Side-chain replacements in a minibinder against a bacterial M15 family metallopeptidase

The target is a bacterial M15 family metallopeptidase.

Target sequence: MGFFIACQNVSRPGEATNKTMPSFGKKSQARLDTCHRDLQRLMQAVVEKYDISIICGYRSQEEQERAFLEGRSKARFGESKHNRWPSKAVDVVPWPFAVADWQDPTYFSHMAGYIKAVADQMGIQIRWGGDWNMDRRTNNETFLDMPHFELMD

Starting binder sequence: QKKKKKKKKKLRKQFKKMMQAIAEDFQKQMAENEGGDEDKIDEILVNFYQETKKAMNAFEKLMAAV

The predicted pose of the binder on its target:
Amino acid sequence: MGFFIACQNVSRPGEATNKTMPSFGKKSQARLDTCHRDLQRLMQAVVEKYDISIICGYRSQEEQERAFLEGRSKARFGESKHNRWPSKAVDVVPWPFAVADWQDPTYFSHMAGYIKAVADQMGIQIRWGGDWNMDRRTNNETFLDMPHFELMD
Amino acid sequence: QKKKKKKKKKLRKQFKKMMQAIAEDFQKQMAENEGGDEDKIDEILVNFYQETKKAMNAFEKLMAAV
Repeated sequence: MGFFIACQNVSRPGEATNKTMPSFGKKSQARLDTCHRDLQRLMQAVVEKYDISIICGYRSQEEQERAFLEGRSKARFGESKHNRWPSKAVDVVPWPFAVADWQDPTYFSHMAGYIKAVADQMGIQIRWGGDWNMDRRTNNETFLDMPHFELMD
Repeated sequence: QKKKKKKKKKLRKQFKKMMQAIAEDFQKQMAENEGGDEDKIDEILVNFYQETKKAMNAFEKLMAAV
């Protein structure tokens, strides 16, 4: 009974070796694993066709307070969707991350457009930090929010 | 009114210089680690993101105080 491979779809080993779909590295996956299941489903589907890195999921009380004190966040612990367990927010950057055009809102907007489209197809309601009021515009002064996606509920 | 406009222009110039320095440091560190340890590349990316958030928040605070 141990030979179902020959009778089913057994041509997969060669595909995995010669064609590389993007996938998360260990740290990105670990951060995503701290997020709400809908964010996990969403970003796993996204990364199959659009390479991204997860740079933040859940932020503990210690991490959030440190971020606040160091000026990296305006929120105290409990005021951010990153502080929910599982996290209702995730920070994402496109990969490869453009070194020369790192402040390019069009690069983040391209990624966000893809993520939003996938989310819509999956029935997952999200808000993107580059378009908080959902008017399909971006503001250059909100650059630090460009990686941010959160569940709407 | 004229003094506030001049002060805001100075702050924007200062912020641009800071963001450029952060971006140049990131570019240098990524180039030095090309093809290197995945954990090191991840660290560089996260640090860069954290530095940009800190700079932007500081700039917004200074602009609001004008």

All structures and binding effects described here are computed predictions, not measurements.

Design 1. Glu38Gln/Asp39Gly/Gln50Trp alters helix 2 of the starting binder, the initial template. Glu38 grazes target Gly25, Asp39 lies against target Lys27, and Gln50 against target Arg72. The replacements are predicted to weaken binding, and the template is kept. Trp50 reaches target Arg59 as well as Arg72, but Gln38 and Gly39 make little contact and the binder shifts. Losing acidic side chains near target Lys27 may contribute.

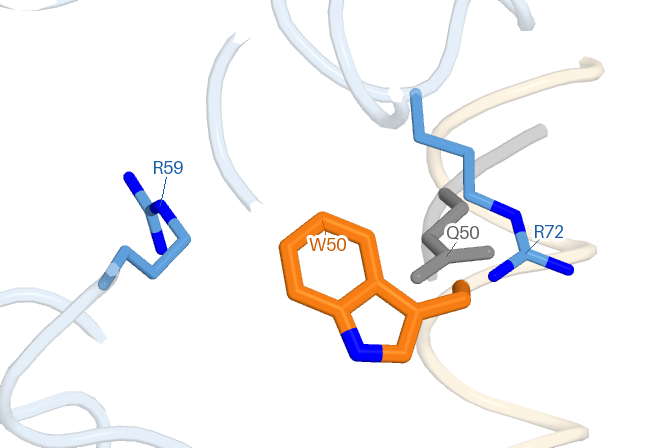
Gln50Trp beside target Arg59 and Arg72, with the old side chain gray, the new one orange and target residues blue. Each close-up shows one of several predicted models, with close polar atoms joined by dashes; the text follows the consensus of the predictions, so the two can differ.

Design 2. Phe48Leu/Asn57Leu/Glu60Gln also changes helix 2. Phe48 contacts target Phe97 and Trp102, Asn57 hydrogen-bonds to the target Gly71 backbone, and Glu60 forms a salt bridge with target Lys74. Predicted binding is essentially unchanged, so the template stays. Leu48 keeps the aromatic partners, while Leu57 lies along target Arg72, Ser73, Lys74 and Leu144. This packing may offset the lost hydrogen bond and salt bridge.

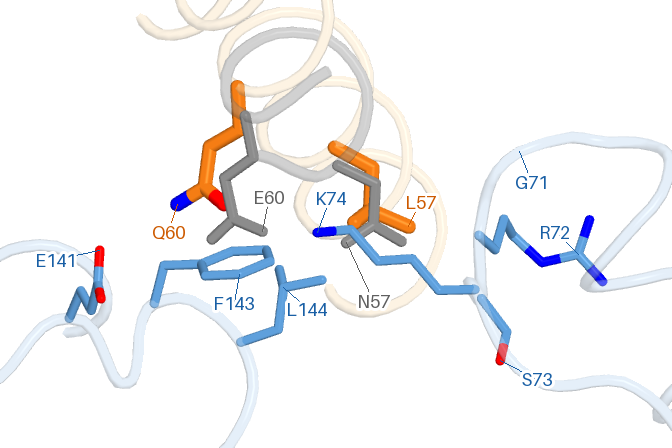
Asn57Leu/Glu60Gln with target Gly71 to Lys74 and Leu144.

Design 3. Asp42Trp/Tyr49Met/Gln50Trp replaces the binder's salt bridge to target Arg31, a tyrosine that hydrogen-bonds to target Asp91, and the glutamine against target Arg72. The modelled variant is a far weaker binder and is discarded. No reliable binding arrangement emerges, so new contacts cannot be assigned. Removing polar anchors while adding bulky rings is a plausible cause.

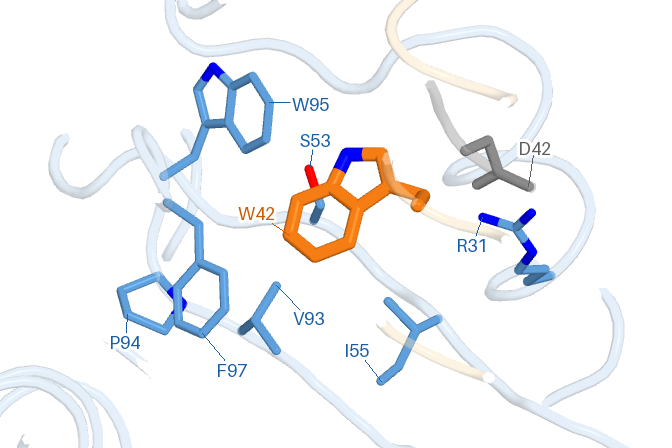
Asp42Trp with target Arg31, Ile55, Trp95 and Phe97.

Design 4. Glu38Leu/Asn57Ser changes the binder residues that brush target Gly25 and bond to the target Gly71 backbone. The pair appears unfavorable to predicted binding and is not retained. The binder's placement is uncertain. Serine may be too short to supply either asparagine's hydrogen bond or leucine's packing, although Leu38 could also be responsible.

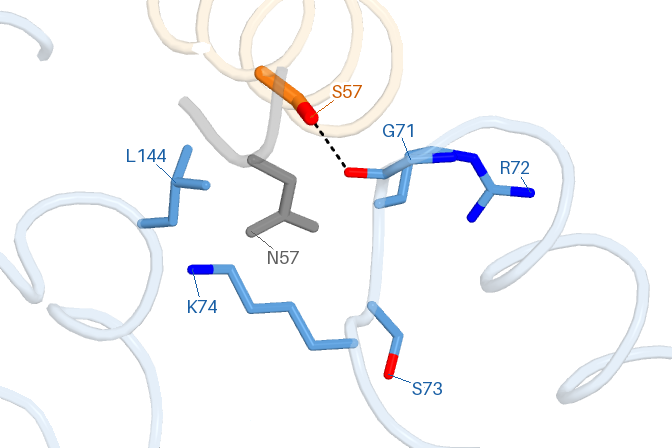
Asn57Ser beside the target loop from Gly71 to Lys74.

Design 5. Lys16Gln/Phe26Tyr/Phe48Ala spans both binder helices. In helix 1, Lys16 has no stable partner and Phe26 rests on target Phe97 and Val99; in helix 2, Phe48 meets target Phe97 and Trp102. The variant performs better in the predictions and becomes the template. Tyr26 hydrogen-bonds to the target Phe97 backbone and contacts target Ala98 and Val99. Ala48 still touches target Trp102, and Gln16 remains free. The added hydroxyl, perhaps given room by the smaller residue 48, is a likely but unisolated contributor.

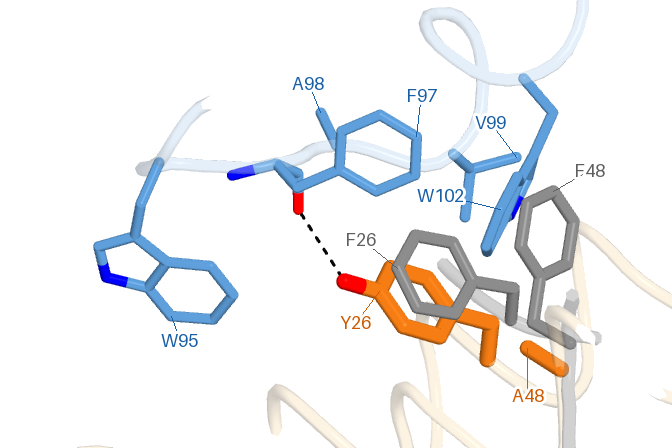
Phe26Tyr/Phe48Ala with target Phe97, Ala98, Val99 and Trp102.

Design 6. Met56Tyr/Phe59Val/Glu60Tyr lies late in binder helix 2. Met56 skims target Trp102 and Phe143, Phe59 contacts target Phe143, and Glu60 pairs with target Lys74. A loss of affinity is predicted, and the template stands. Tyr56 bonds to the target Asn140 backbone and meets target Phe143 and Leu144, but Val59 and Tyr60 have no lasting partners. The gains seemingly fail to repay the lost aromatic contact and charge pair.

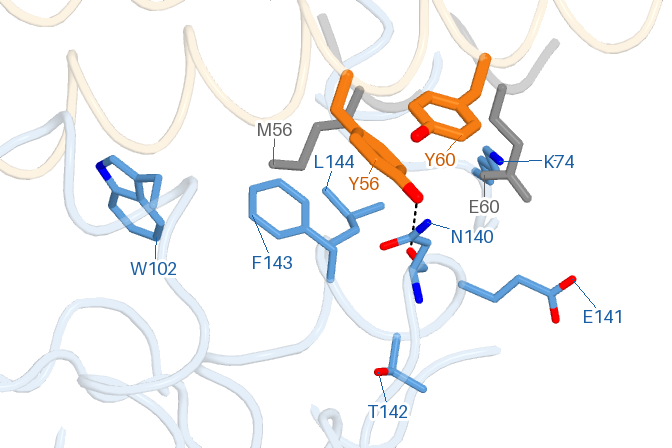
Met56Tyr/Glu60Tyr with target Lys74, Asn140, Phe143 and Leu144.

Design 7. Ala48Trp/Lys54Ser replaces helix 2 residues that touch target Trp102 and Gly71, respectively. It is predicted to weaken binding greatly and is dropped. Trp48 contacts target Phe97 and Trp102, and Ser54 bonds to the target Glu70 backbone, while binder Asn57 loses a hydrogen bond to the target Arg72 backbone. These changes do not clearly explain so large a loss, though tryptophan may crowd the neighboring binder Tyr26.

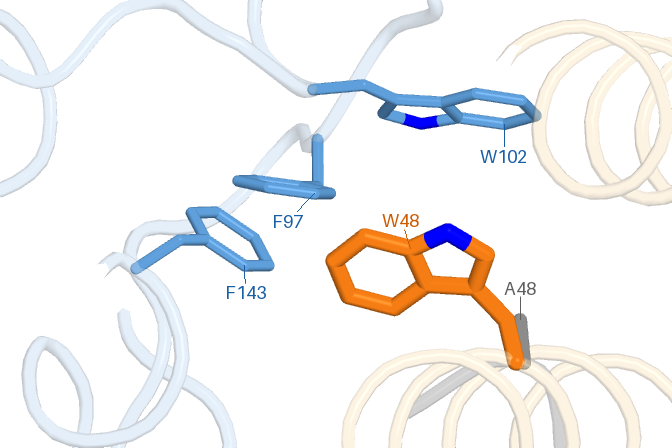
Ala48Trp with target Phe97, Trp102 and Phe143.

Design 8. Glu24Lys/Tyr49Phe changes a helix 1 residue without steady contacts and a helix 2 tyrosine that sits against target Ile55, Trp102 and Pro147 and bonds to target Asp91. Carrying both, the binder is improved in predicted binding and becomes the template. Phe49 gives up the hydrogen bond but still touches those residues and adds target Val93. This largely nonpolar pocket, partly built from target strands, may prefer a ring with no hydroxyl to bury. Lys24 touches nothing, although a charge effect is possible.

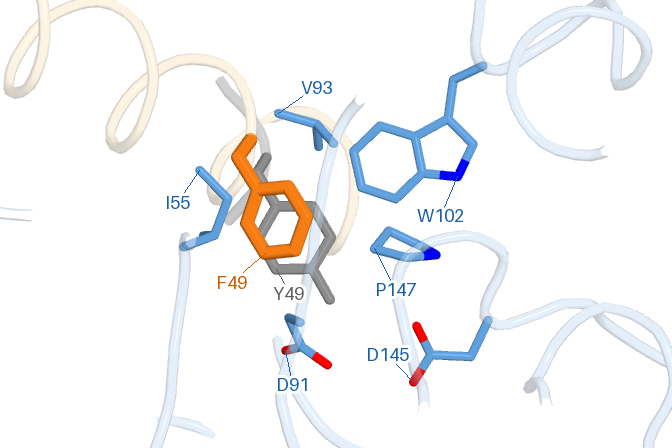
Tyr49Phe among target Ile55, Asp91, Val93, Trp102 and Pro147.

Design 9. Met19Val/Ala48Pro/Met56Leu affects both helices. Binder Met19 contacts target Gln103, Ala48 grazes target Val99, and Met56 lies on target Trp102 and Phe143. The modelled variant binds far more weakly and is set aside. Its position on the target cannot be established. Proline lacks the backbone amide hydrogen that a helix needs, so Pro48 probably distorts helix 2.

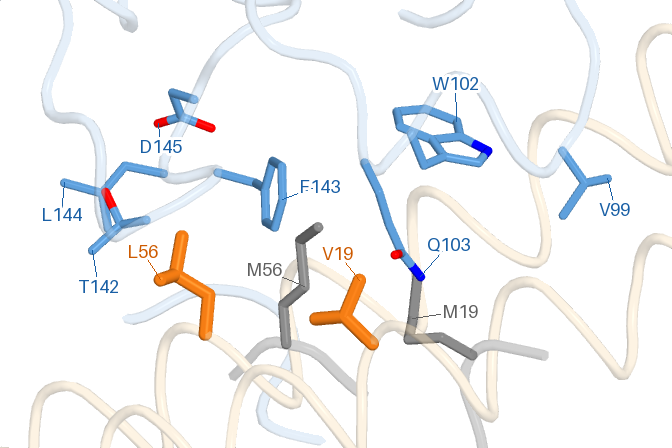
Met19Val/Met56Leu with target Trp102, Gln103 and Phe143.

Design 10. Thr52Leu/Met56Gln/Glu60Asp runs along one face of binder helix 2. Thr52 and Met56 both touch target Trp102, Met56 also meets target Phe143, and Glu60 pairs with target Lys74. The set appears favorable to predicted binding and enters the template. Leu52 spans target Phe97, Val99 and Trp102, Gln56 hydrogen-bonds to that tryptophan, and Asp60 preserves the salt bridge. Fuller nonpolar packing and the new hydrogen bond may both help.

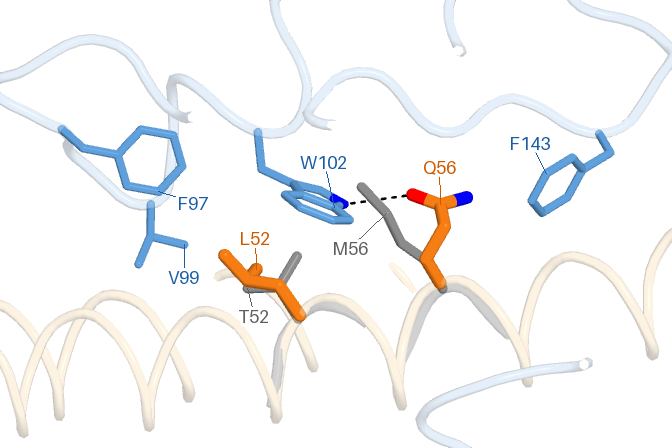
Thr52Leu/Met56Gln with target Phe97, Val99, Trp102 and Phe143.

Design 11. Lys54Gly/Asp60Pro replaces the binder residues that contact target Gly71 and Lys74, respectively. The variant performs worse in the predictions, and the template is kept. Gly54 only brushes the target loop, and Pro60 loses the salt bridge. Both glycine and proline also tend to destabilize helices, which may compound the loss.

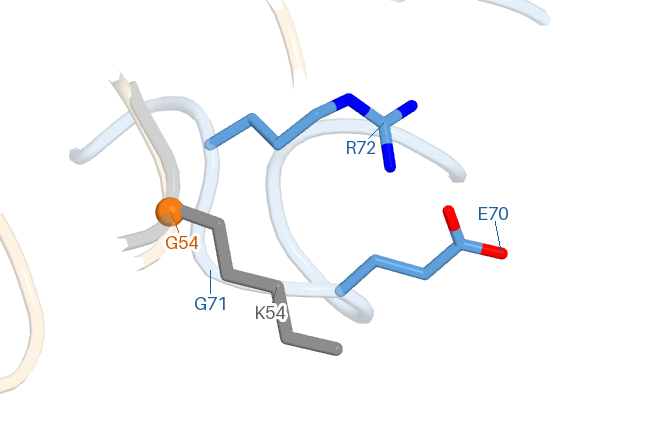
Lys54Gly beside target Glu70, Gly71 and Arg72.

Design 12. Met19Arg/Tyr26Phe/Leu52Ile alters the binder's contact with target Gln103, its hydrogen bond to the target Phe97 backbone, and its packing across target Phe97, Val99 and Trp102. A large loss of affinity is predicted, and the design is dropped. Arg19 bonds to the target Trp102 backbone, but Phe26 lacks the bonding hydroxyl and Ile52 reaches only target Trp102. Binder Lys53 also loses its salt bridge with target Asp145. The tyrosine hydroxyl and leucine's shape may both help seat the helices.

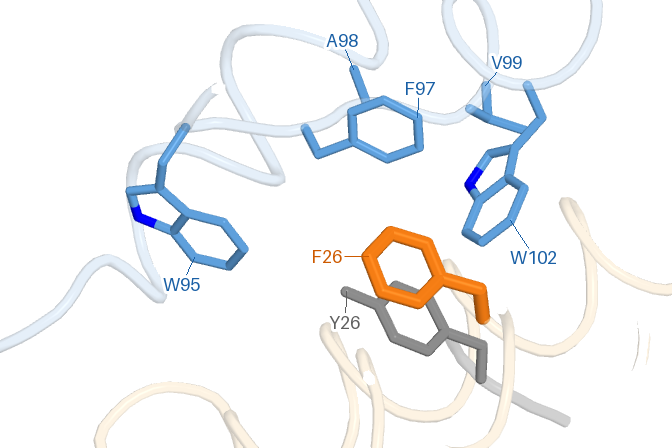
Tyr26Phe with target Phe97, Ala98, Val99 and Trp102.

Design 13. Asp42Met/Asn57Gln changes polar anchors far apart on helix 2. Asp42 pairs with target Arg31, and Asn57 bonds to the backbone of target Gly71 and Arg72. The pair is predicted to weaken binding and is not adopted. Met42 lies against target Ile55 and Trp95, while Gln57 keeps the bond to Arg72 but not Gly71. The binder shifts and its Tyr26 loses the backbone hydrogen bond, suggesting that these anchors help align the whole interface.

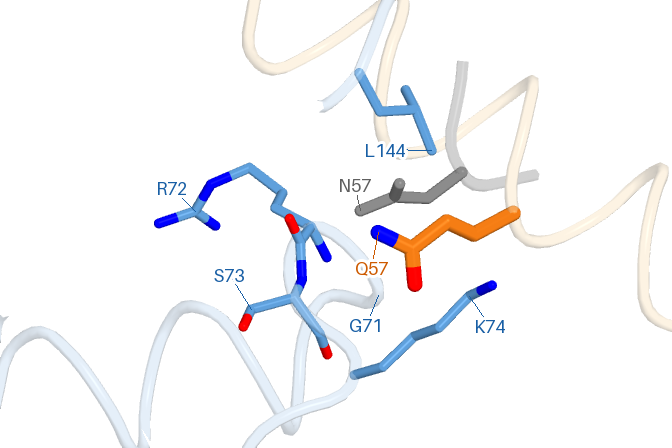
Asn57Gln with target Gly71 to Lys74 and Leu144.

Design 14. Ile22Leu/Gln29Glu/Asn47Lys replaces a helix 1 residue resting on target Val99 and two binder residues with no stable partners. Predicted binding is severely impaired, so the template remains. None of the new side chains holds a contact, and the binder moves, parting its Tyr26 from target Phe97 and its Met19 from target Gln103. The local contacts do not explain this movement.

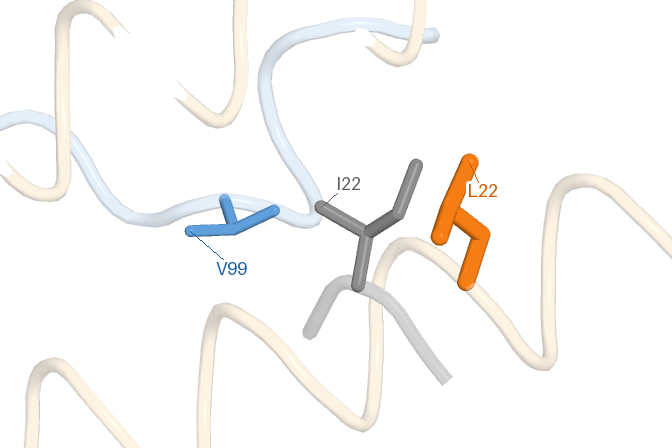
Ile22Leu beside target Val99.

Design 15. Ile22Leu/Ala48Val again changes the binder residue against target Val99, now alongside an alanine with no steady contact in this template. The modelled variant is seemingly no different as a binder and is not carried forward. Both new side chains graze target Val99, while binder Leu52 loses touch with it. Leu22 is therefore tolerable here, which points to the added charges, or their combination with it, in design 14.

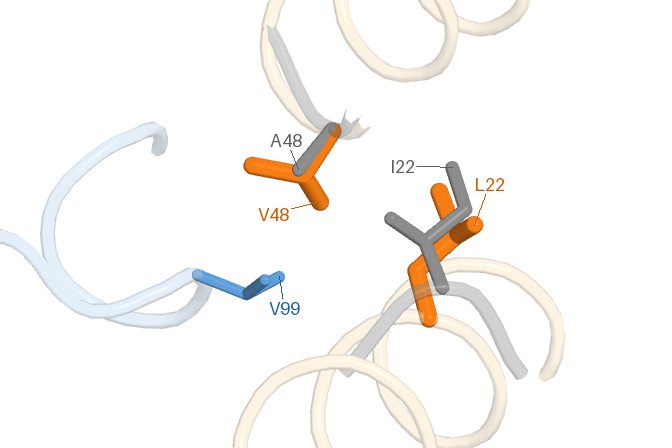
Ile22Leu/Ala48Val beside target Val99.

Design 16. Asp42Ser/Leu52Phe replaces the binder's charged partner for target Arg31 and its leucine on target Phe97, Val99 and Trp102. The pair appears strongly unfavorable to predicted binding and is discarded. Ser42 retains only a hydrogen bond to target Arg31, and Phe52 trades target Phe97 for Leu144. Binder Lys53 leaves target Asp145 and approaches the like-charged target Arg59. The larger ring may displace helix 2 while the weaker anchor holds it less firmly.

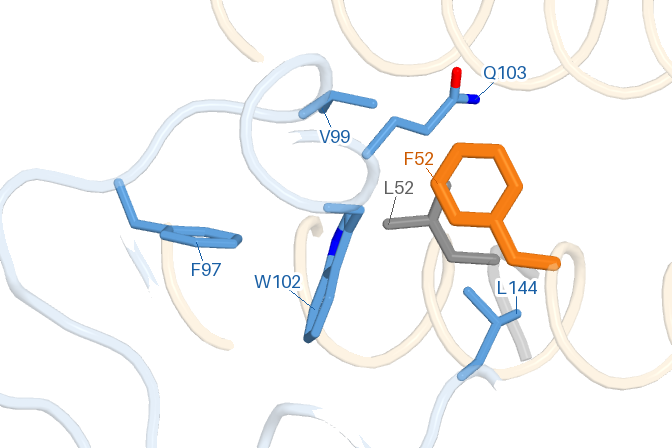
Leu52Phe with target Phe97, Val99, Trp102 and Leu144.

Design 17. Tyr26Arg/Asp42Ser/Phe49Val removes the binder's hydrogen bond to target Phe97, its salt bridge to target Arg31, and its ring in the pocket by target Ile55. The variant performs worse in the predictions, leaving the template in place. Arg26 touches only target Val99, Ser42 hydrogen-bonds to target Arg31, and Val49 no longer reaches target Val93 or Pro147. Valine probably underfills the pocket, though any of the replacements may contribute.

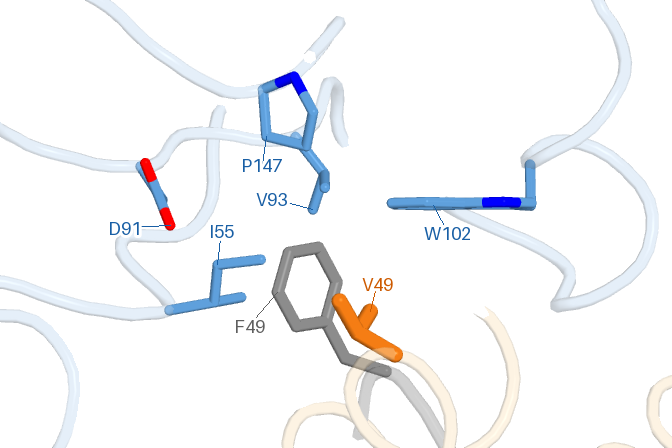
Phe49Val among target Ile55, Val93, Trp102 and Pro147.

Design 18. Phe15Leu/Tyr26His/Leu52Phe changes a helix 1 residue that skims target Gln103, together with the binder's tyrosine and leucine on target Phe97 and Val99. A loss of affinity is predicted, and the template is kept. Leu15 makes no steady contact, His26 meets only target Val99, and Phe52 lies on target Trp102 and Phe143 as the binder shifts. Histidine seems too short to reach the Phe97 backbone, and Phe52 again misses that target residue.

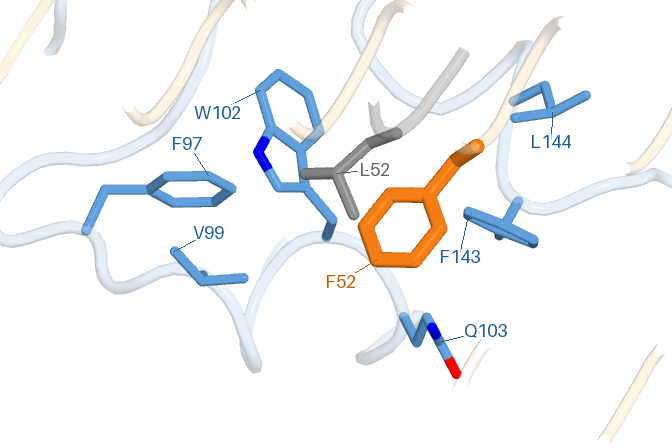
Leu52Phe with target Phe97, Val99, Trp102 and Phe143.

The best binder overall is design 10, which carries Lys16Gln/Glu24Lys/Phe26Tyr/Phe48Ala/Tyr49Phe/Thr52Leu/Met56Gln/Glu60Asp. It is predicted to bind far better than the starting binder, with a confidently modelled interface.

Final binder sequence: QKKKKKKKKKLRKQFQKMMQAIAKDYQKQMAENEGGDEDKIDEILVNAFQELKKAQNAFDKLMAAV

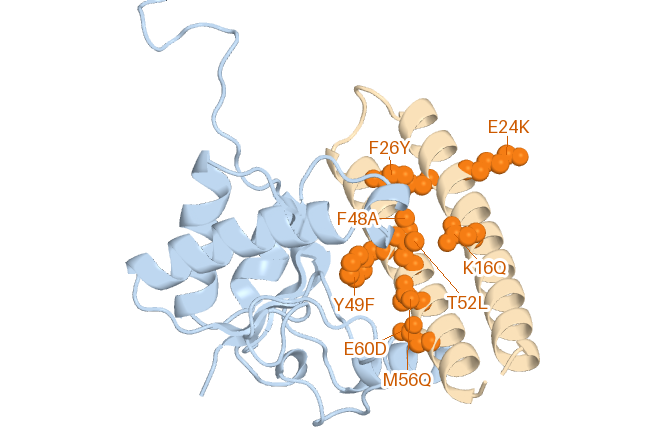
The final complex, with the target pale blue, the binder pale orange and side chains that differ from the start as orange spheres.

Although no replacement was tested alone, the predictions favor a closely fitted nonpolar center bordered by polar anchors. At the center, binder Leu45 and Phe49 cover target Ile55 and Val93, and binder Leu52 spans target Phe97, Val99 and Trp102. Position 49 suits a plain aromatic ring, 52 suits leucine over isoleucine or phenylalanine, and 48 needs no more than alanine. On helix 1, the predictions favor tyrosine at 26 for its bond to the target Phe97 backbone, with nonpolar residues at 19, 22 and 23 against target Gln103 and Val99.

Around this center, they favor aspartate at binder position 42 for target Arg31, lysine at 53 for target Asp145, and glutamine at 56 for target Trp102. Asparagine at 57 and an acid at 60 suit the target loop from Gly71 to Lys74, although leucine and glutamine were tolerated there together. The predictions disfavor designs that put proline or glycine in helix 2, tryptophan at 48 or 50, or an uncharged residue at 42, and those that gain peripheral contacts while pulling Tyr26 or position 52 away from target Phe97.